# Designing a minibinder for a four helix bundle protein

The target, a four helix bundle protein from Candidatus Shapirobacteria, presents oily side chains interspersed with charged ones. A binder must cover the former without stranding the latter away from water. All structures and effects here come from a prediction model, so real binding may differ.

Target: MTERYNLVERVEKLGKSIISFAKQIPKNTITLPLISQFIRAGTSIGANYCEADDAESRNDYIHKVGIAKKEAREAMYWTKMLVEAEPKLKNEALVIYQEAKEVNLIMNAIIIF

Starting binder: SKNLTPFERKRLNGPITTKAMTIILKVLREAGLFTAEDVSDLSLSDDEQKVYVKNMADGVMASEAYKKMSKADQEILKAFKKVIKENQ

The two are predicted to dock like this:
Amino acid sequence: MTERYNLVERVEKLGKSIISFAKQIPKNTITLPLISQFIRAGTSIGANYCEADDAESRNDYIHKVGIAKKEAREAMYWTKMLVEAEPKLKNEALVIYQEAKEVNLIMNAIIIF
Amino acid sequence: SKNLTPFERKRLNGPITTKAMTIILKVLREAGLFTAEDVSDLSLSDDEQKVYVKNMADGVMASEAYKKMSKADQEILKAFKKVIKENQ
Repeated sequence: MTERYNLVERVEKLGKSIISFAKQIPKNTITLPLISQFIRAGTSIGANYCEADDAESRNDYIHKVGIAKKEAREAMYWTKMLVEAEPKLKNEALVIYQEAKEVNLIMNAIIIF
Repeated sequence: SKNLTPFERKRLNGPITTKAMTIILKVLREAGLFTAEDVSDLSLSDDEQKVYVKNMADGVMASEAYKKMSKADQEILKAFKKVIKENQ
């Protein structure tokens, strides 16, 4: 199924899931800075990968995939920080964390093969 | 025939790599065999990462899940195994 394998659609959906999860997080002086970093990193995954998908040069393609990979790893980090700040949301956060990890591994394989 | 540059090869292989890794990670996740500490937490060289990915592919292709896959998905994994072999 082409939809199962469409990484452009998958990273877009991940970005939307990150926004939806962020809406559930209580807003206070601790969580607001973490939410900001989390949303930036999480939505940048798709932004950079979609640029790579449309890249006009091969060097630009791998460079943009590399940026998207790093953003996915960063989103994983901020997810861990958010769980520390709001442990009650751990189960919801694990869904985001697992998806970002899988995206990161897919992009790493694209870079190394 | 001409050899592709490393960048040309990676762009040409990107779609098959994406499809195969999607299948592999889904199988490993559903079997409870995939954790957050795998490849992404290690300072592995490119060659070491290639071996790690190869081992995941081999494990999935030896599994009961592989036997139950559609023929299309099996062919994706076979094509990726060829990509891995050609990259050695």

Each design is compared with the parent sequence, meaning the best so far.

## Q49->A

Does binder helix 3 need this amide?

Prediction: Q49->A is expected to leave affinity unchanged. Alanine gives up a hydrogen bond to target N108, suggesting that this bond adds little. Neutral swaps are not carried forward.

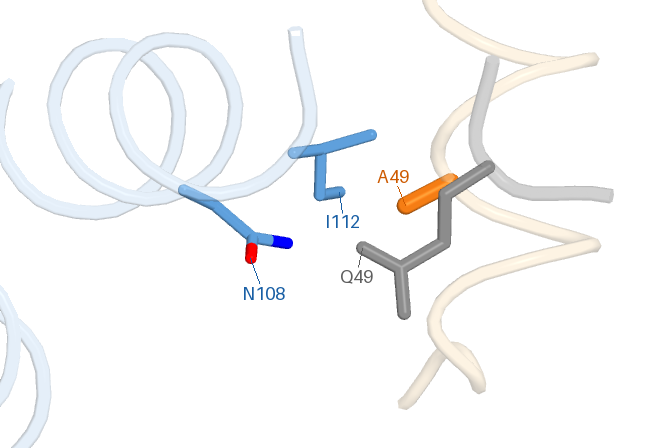
Q49->A is shown with the old side chain gray, the new one orange, and target N108 and I112 blue. Here and below, any dashes link polar atoms that lie close in one sampled model; the discussion ignores those that don't recur across predictions.

## A72->E

What does an acid in helix 5 do?

Prediction: A72->E ties with the parent sequence. Alanine has no stable contact, whereas glutamate meets target M1 and forms a salt bridge with R4. Exposed charge pairs often gain little because water competes for them.

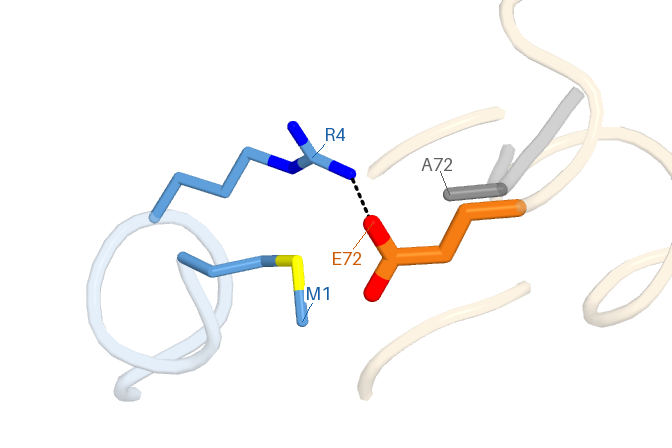
A72->E appears with target M1 and R4.

## A36->P

How does proline suit this binder loop?

Prediction: The modelled effect of A36->P is neutral. Packing extends from target Y97 to L94 and Q98, and the backbone hydrogen-bonds to K101, yet the added contacts bring no evident benefit.

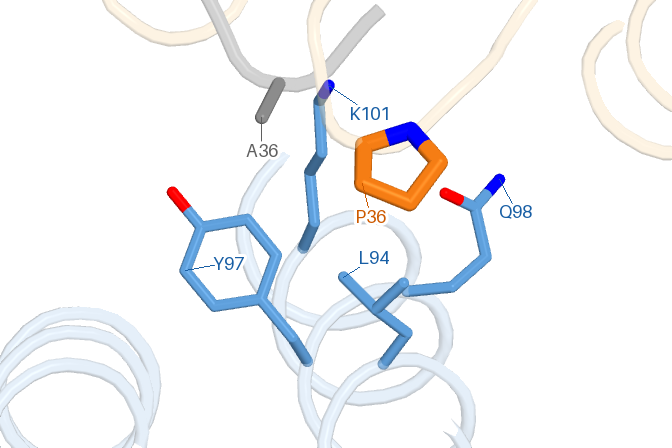
A36->P appears with target L94, Y97, Q98 and K101.

## R9->Y

Does an aromatic ring matter here in helix 1?

Prediction: R9->Y leaves expected affinity about the same. Neither side chain consistently reaches the target, which probably explains the indifference.

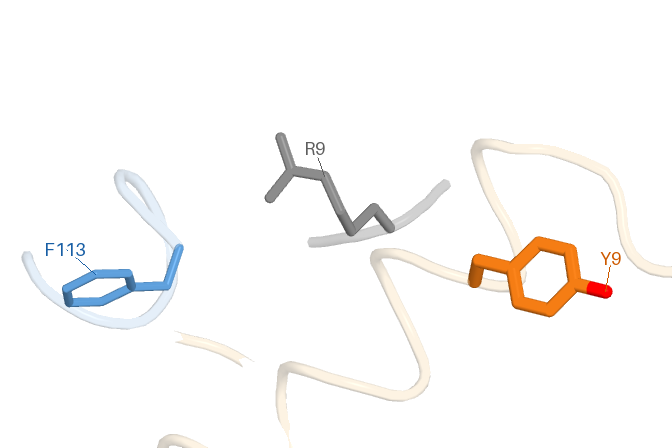
R9->Y appears with target F113.

## G14->K, F34->N, I84->A

What follows from changing helix 1, a loop and helix 5 together?

Prediction: The design comes out level. Unlike glycine, lysine hydrogen-bonds to target Y49 and pairs with D53. Asparagine trades the ring's packing against target K101, E102 and L105 for hydrogen bonds to Q98 and K101, while alanine still touches target F113. Gains and losses may cancel.

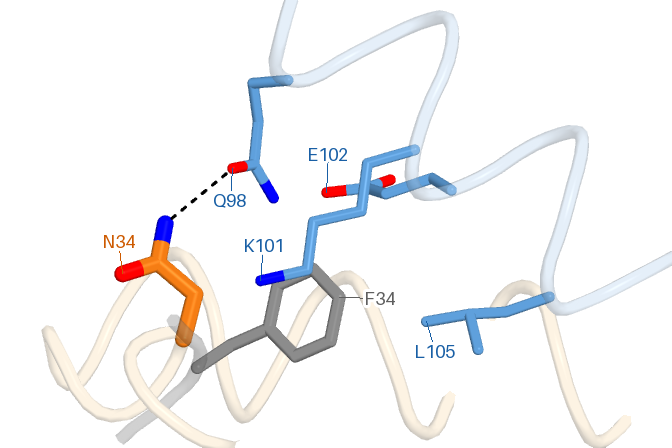
F34->N appears with target Q98, K101, E102 and L105.

## E8->Q, T18->W, Q49->A

How do a lost charge and a large ring in helix 1 combine with the helix 3 alanine?

Prediction: These swaps are expected to enhance affinity, and all three enter the parent sequence. Binder T18 lies against target L7 and I106, whereas tryptophan spans Y5, N6, L7 and I110. Binder Q8 loses contact with target R58, and alanine again forfeits the N108 bond. Broader coverage by the ring is a plausible cause, especially as Q49->A alone is neutral, but T18->W is never isolated.

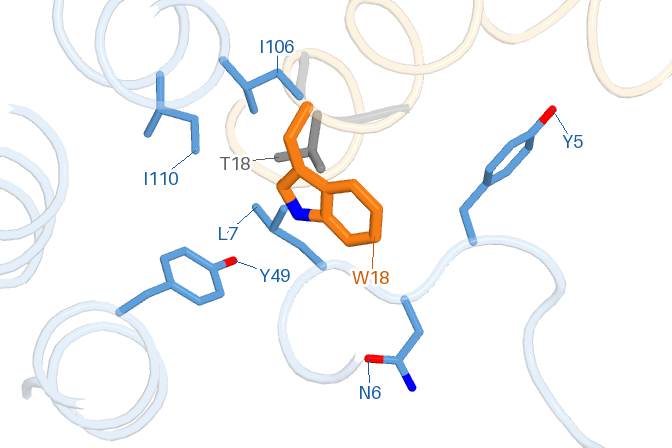
T18->W appears with target Y5, N6, L7, I106 and I110.

## K10->I, R29->L, F80->Q

What if two bases in helix 1 turn oily and a helix 5 ring turns polar?

Prediction: This is expected to be a far weaker binder, and it is discarded. In the parent sequence, K10 hydrogen-bonds to the target backbone at I111 and F113, R29 pairs with target E102, and F80 rests on target F113. The variant cannot be placed reliably, so its contacts and each swap's share are unknown.

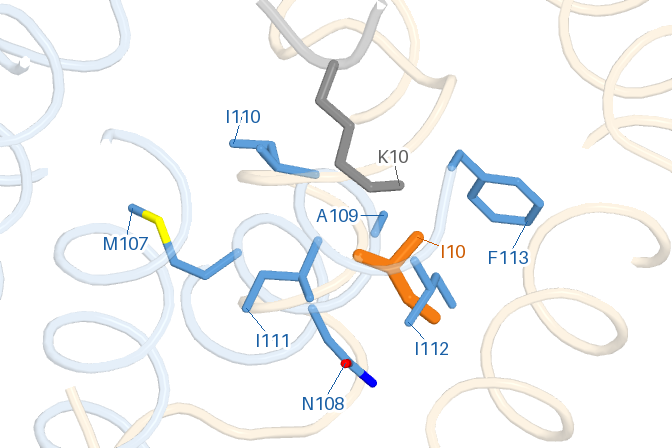
K10->I is overlaid on the earlier pose, with target I111, I112 and F113.

## M21->E, A36->S, L42->Q

How do polar replacements fare in helix 1, the loop and helix 2?

Prediction: The design comes out far behind, with no trustworthy binding arrangement. Binder M21 normally covers target L105 and A109, while the backbones of binder A36 and L42 bond to target Q98 and R73, respectively. Burying glutamate against a nonpolar patch could be costly, though the other swaps may contribute.

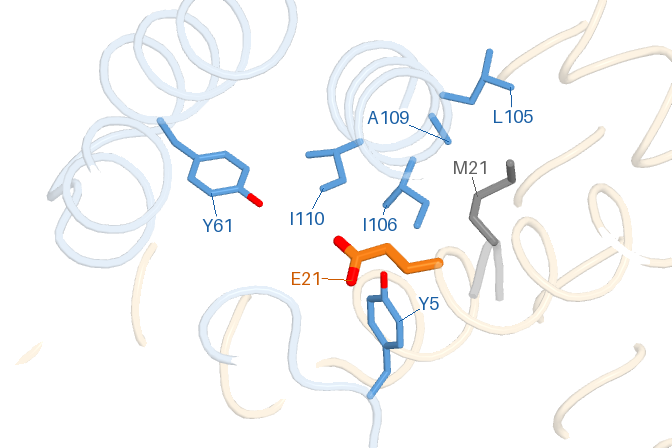
M21->E appears with target L105, I106, A109 and I110.

## F7->Y, L42->V, A72->W

What comes of reshaping side chains in helices 1, 2 and 5?

Prediction: Computed affinity holds steady. The ring at position 7 moves from target Y61 to R58, N59 and I62, adding hydrogen bonds to the target backbone. Valine loses the bond to target R73, and tryptophan finds no lasting partner.

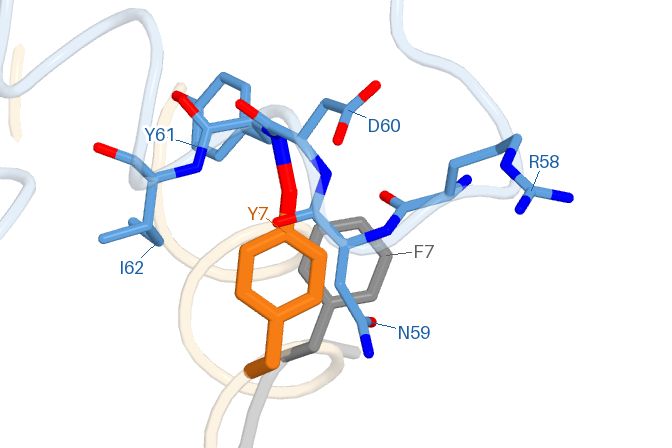
F7->Y appears with target R58, N59, Y61 and I62.

## T17->S

Does one methyl group in helix 1 matter?

Prediction: T17->S is expected to reduce affinity, so threonine stays. It nestles against target A109 and I110, which serine only grazes. The methyl probably fills a small nonpolar space.

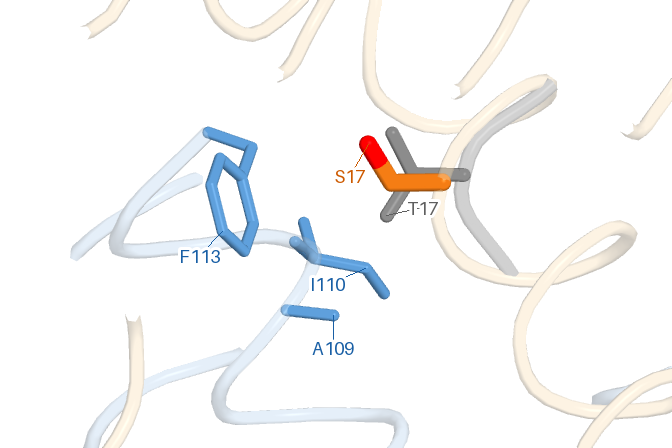
T17->S appears with target A109, I110 and F113.

## V83->G

What happens when helix 5 loses a side chain?

Prediction: The predicted effect of V83->G is negative, and valine is retained. It touches target F113, which glycine does not. Both lost packing and glycine's tendency to loosen helices could contribute.

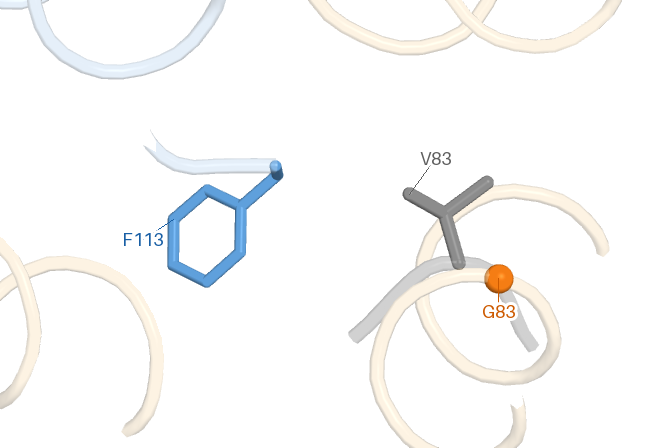
V83->G appears with target F113.

## R29->M, E37->Y, F80->L

How does the binder respond to uncharged replacements in helix 1 and the loop, plus leucine in helix 5?

Prediction: It comes out behind the parent sequence. Methionine keeps contact with target Q98 but loses the E102 salt bridge, and leucine lets go of target F113. Tyrosine settles against target K90 and L94, which glutamate only brushes, apparently without compensating. Either loss could be responsible.

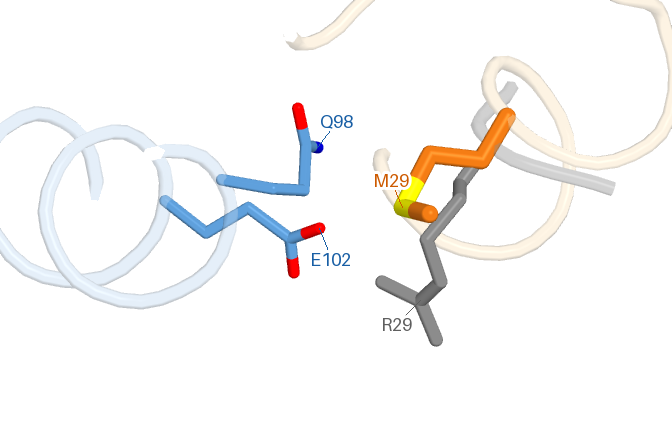
R29->M appears with target Q98 and E102.

## L42->Y

Does a ring in helix 2 change anything?

Prediction: L42->Y makes no appreciable difference. Both residues bond to target R73 through their backbone, an interaction that needs no particular side chain.

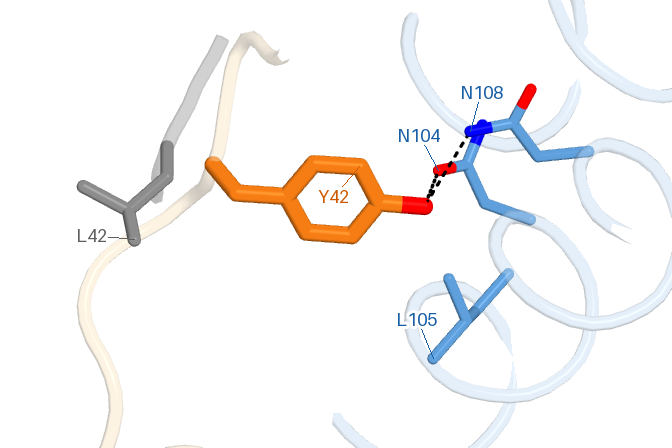
L42->Y appears with target N104, L105 and N108.

## K19->I, D46->L, V53->W

What does more hydrophobic surface on helices 1 and 3 do?

Prediction: Expected binding is similar. Isoleucine keeps contact with target Y5 and exchanges the E3 salt bridge for packing against M1. Leucine and tryptophan meet the same target residues as their predecessors, I112 and F113, so little new surface may be covered.

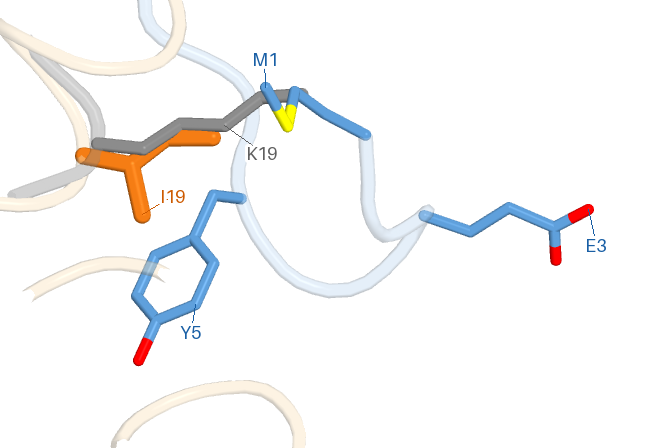
K19->I appears with target M1, E3 and Y5.

## F7->L, R11->K, T35->S

How do conservative swaps in helix 1 and the loop fare?

Prediction: Together they are neutral. Position 7 shifts from target Y61 to R58. Lysine keeps arginine's contact with target Y61 but bonds to the backbone of A55 instead of A52, and serine's backbone gains a bond to target K101.

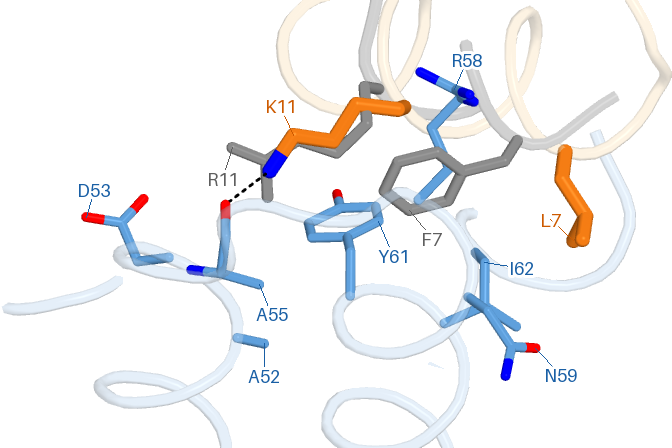
R11->K and F7->L appear with target A52, A55, R58 and Y61.

## K10->M, R11->L, F34->S

What if helix 1 sheds two charges and the loop its ring?

Prediction: No clear change in affinity is expected. Methionine replaces lysine's bonds to the target's tail with packing against R58, Y61 and I62, while leucine and serine disengage. The contacts do not readily explain this tolerance, although binder L25 and V39 now cover target L105.

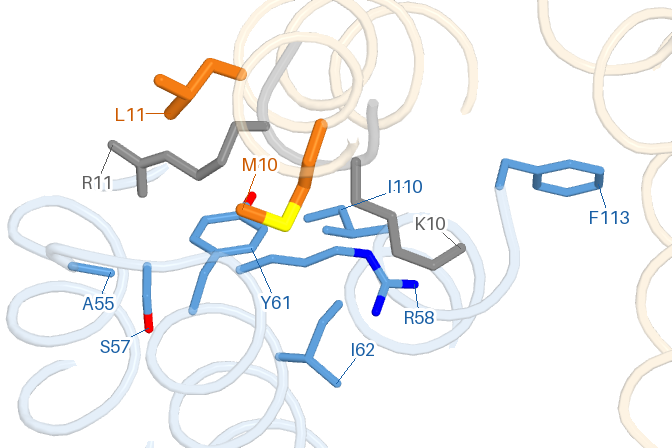
K10->M and R11->L appear with target R58, Y61, I62 and F113.

## D41->H

How does histidine compare with aspartate in helix 2?

Prediction: D41->H is expected to give a stronger binder and joins the parent sequence. Aspartate forms salt bridges with target R73 and K80, whereas histidine lies against K101 and L105. Covering leucine and the lysine's hydrocarbon stem may be worth more than those charge pairs.

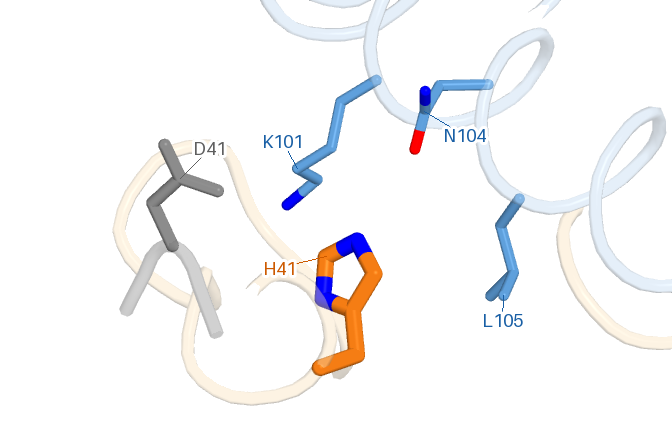
D41->H appears with target K101, N104 and L105, the old binder overlaid on the new pose.

## V39->T

What does a hydroxyl do nearby in helix 2?

Prediction: V39->T draws level with the parent sequence and is not adopted. Valine leans on target Y97 and threonine only skims it, suggesting a minor contact.

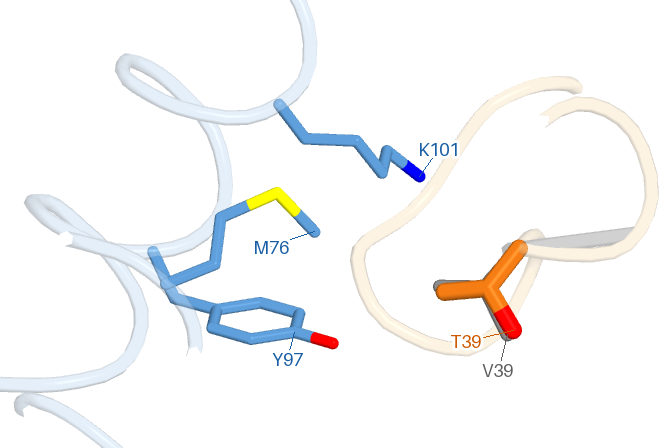
V39->T appears with target M76, Y97 and K101.

## What this target wants

The best design carries E8->Q, T18->W, D41->H and Q49->A. It comes out far ahead of the start in the prediction, with a confidently modelled interface.

Final binder: SKNLTPFQRKRLNGPITWKAMTIILKVLREAGLFTAEDVSHLSLSDDEAKVYVKNMADGVMASEAYKKMSKADQEILKAFKKVIKENQ

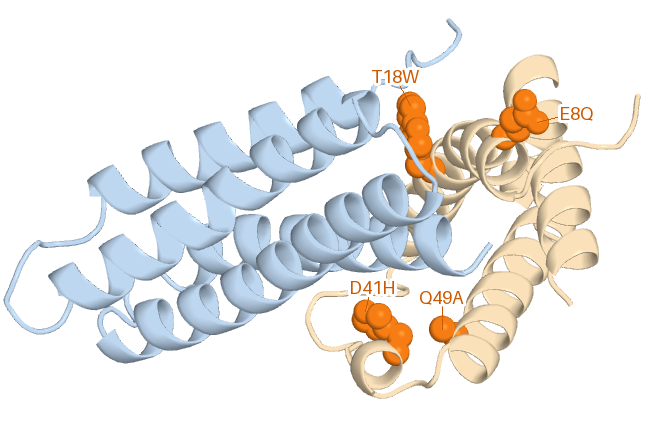
The final complex shows the target pale blue, the binder pale orange and the changed side chains as orange spheres.

The predictions favor close packing along the target's L105 to F113 stretch. On the binder, that means threonine at 17, histidine at 41, valine at 83, and probably methionine at 21 and phenylalanine at 80. Combined swaps also point, less certainly, to tryptophan at 18 across target Y5 to L7, and arginine at 29 opposite target E102.

Binder positions 7, 11 and 34 appear tolerant, and extra peripheral contacts bring little. The predictions argue against trimming positions 17 or 83 and, more tentatively, against placing charge at 21 or replacing R29 and F80 together.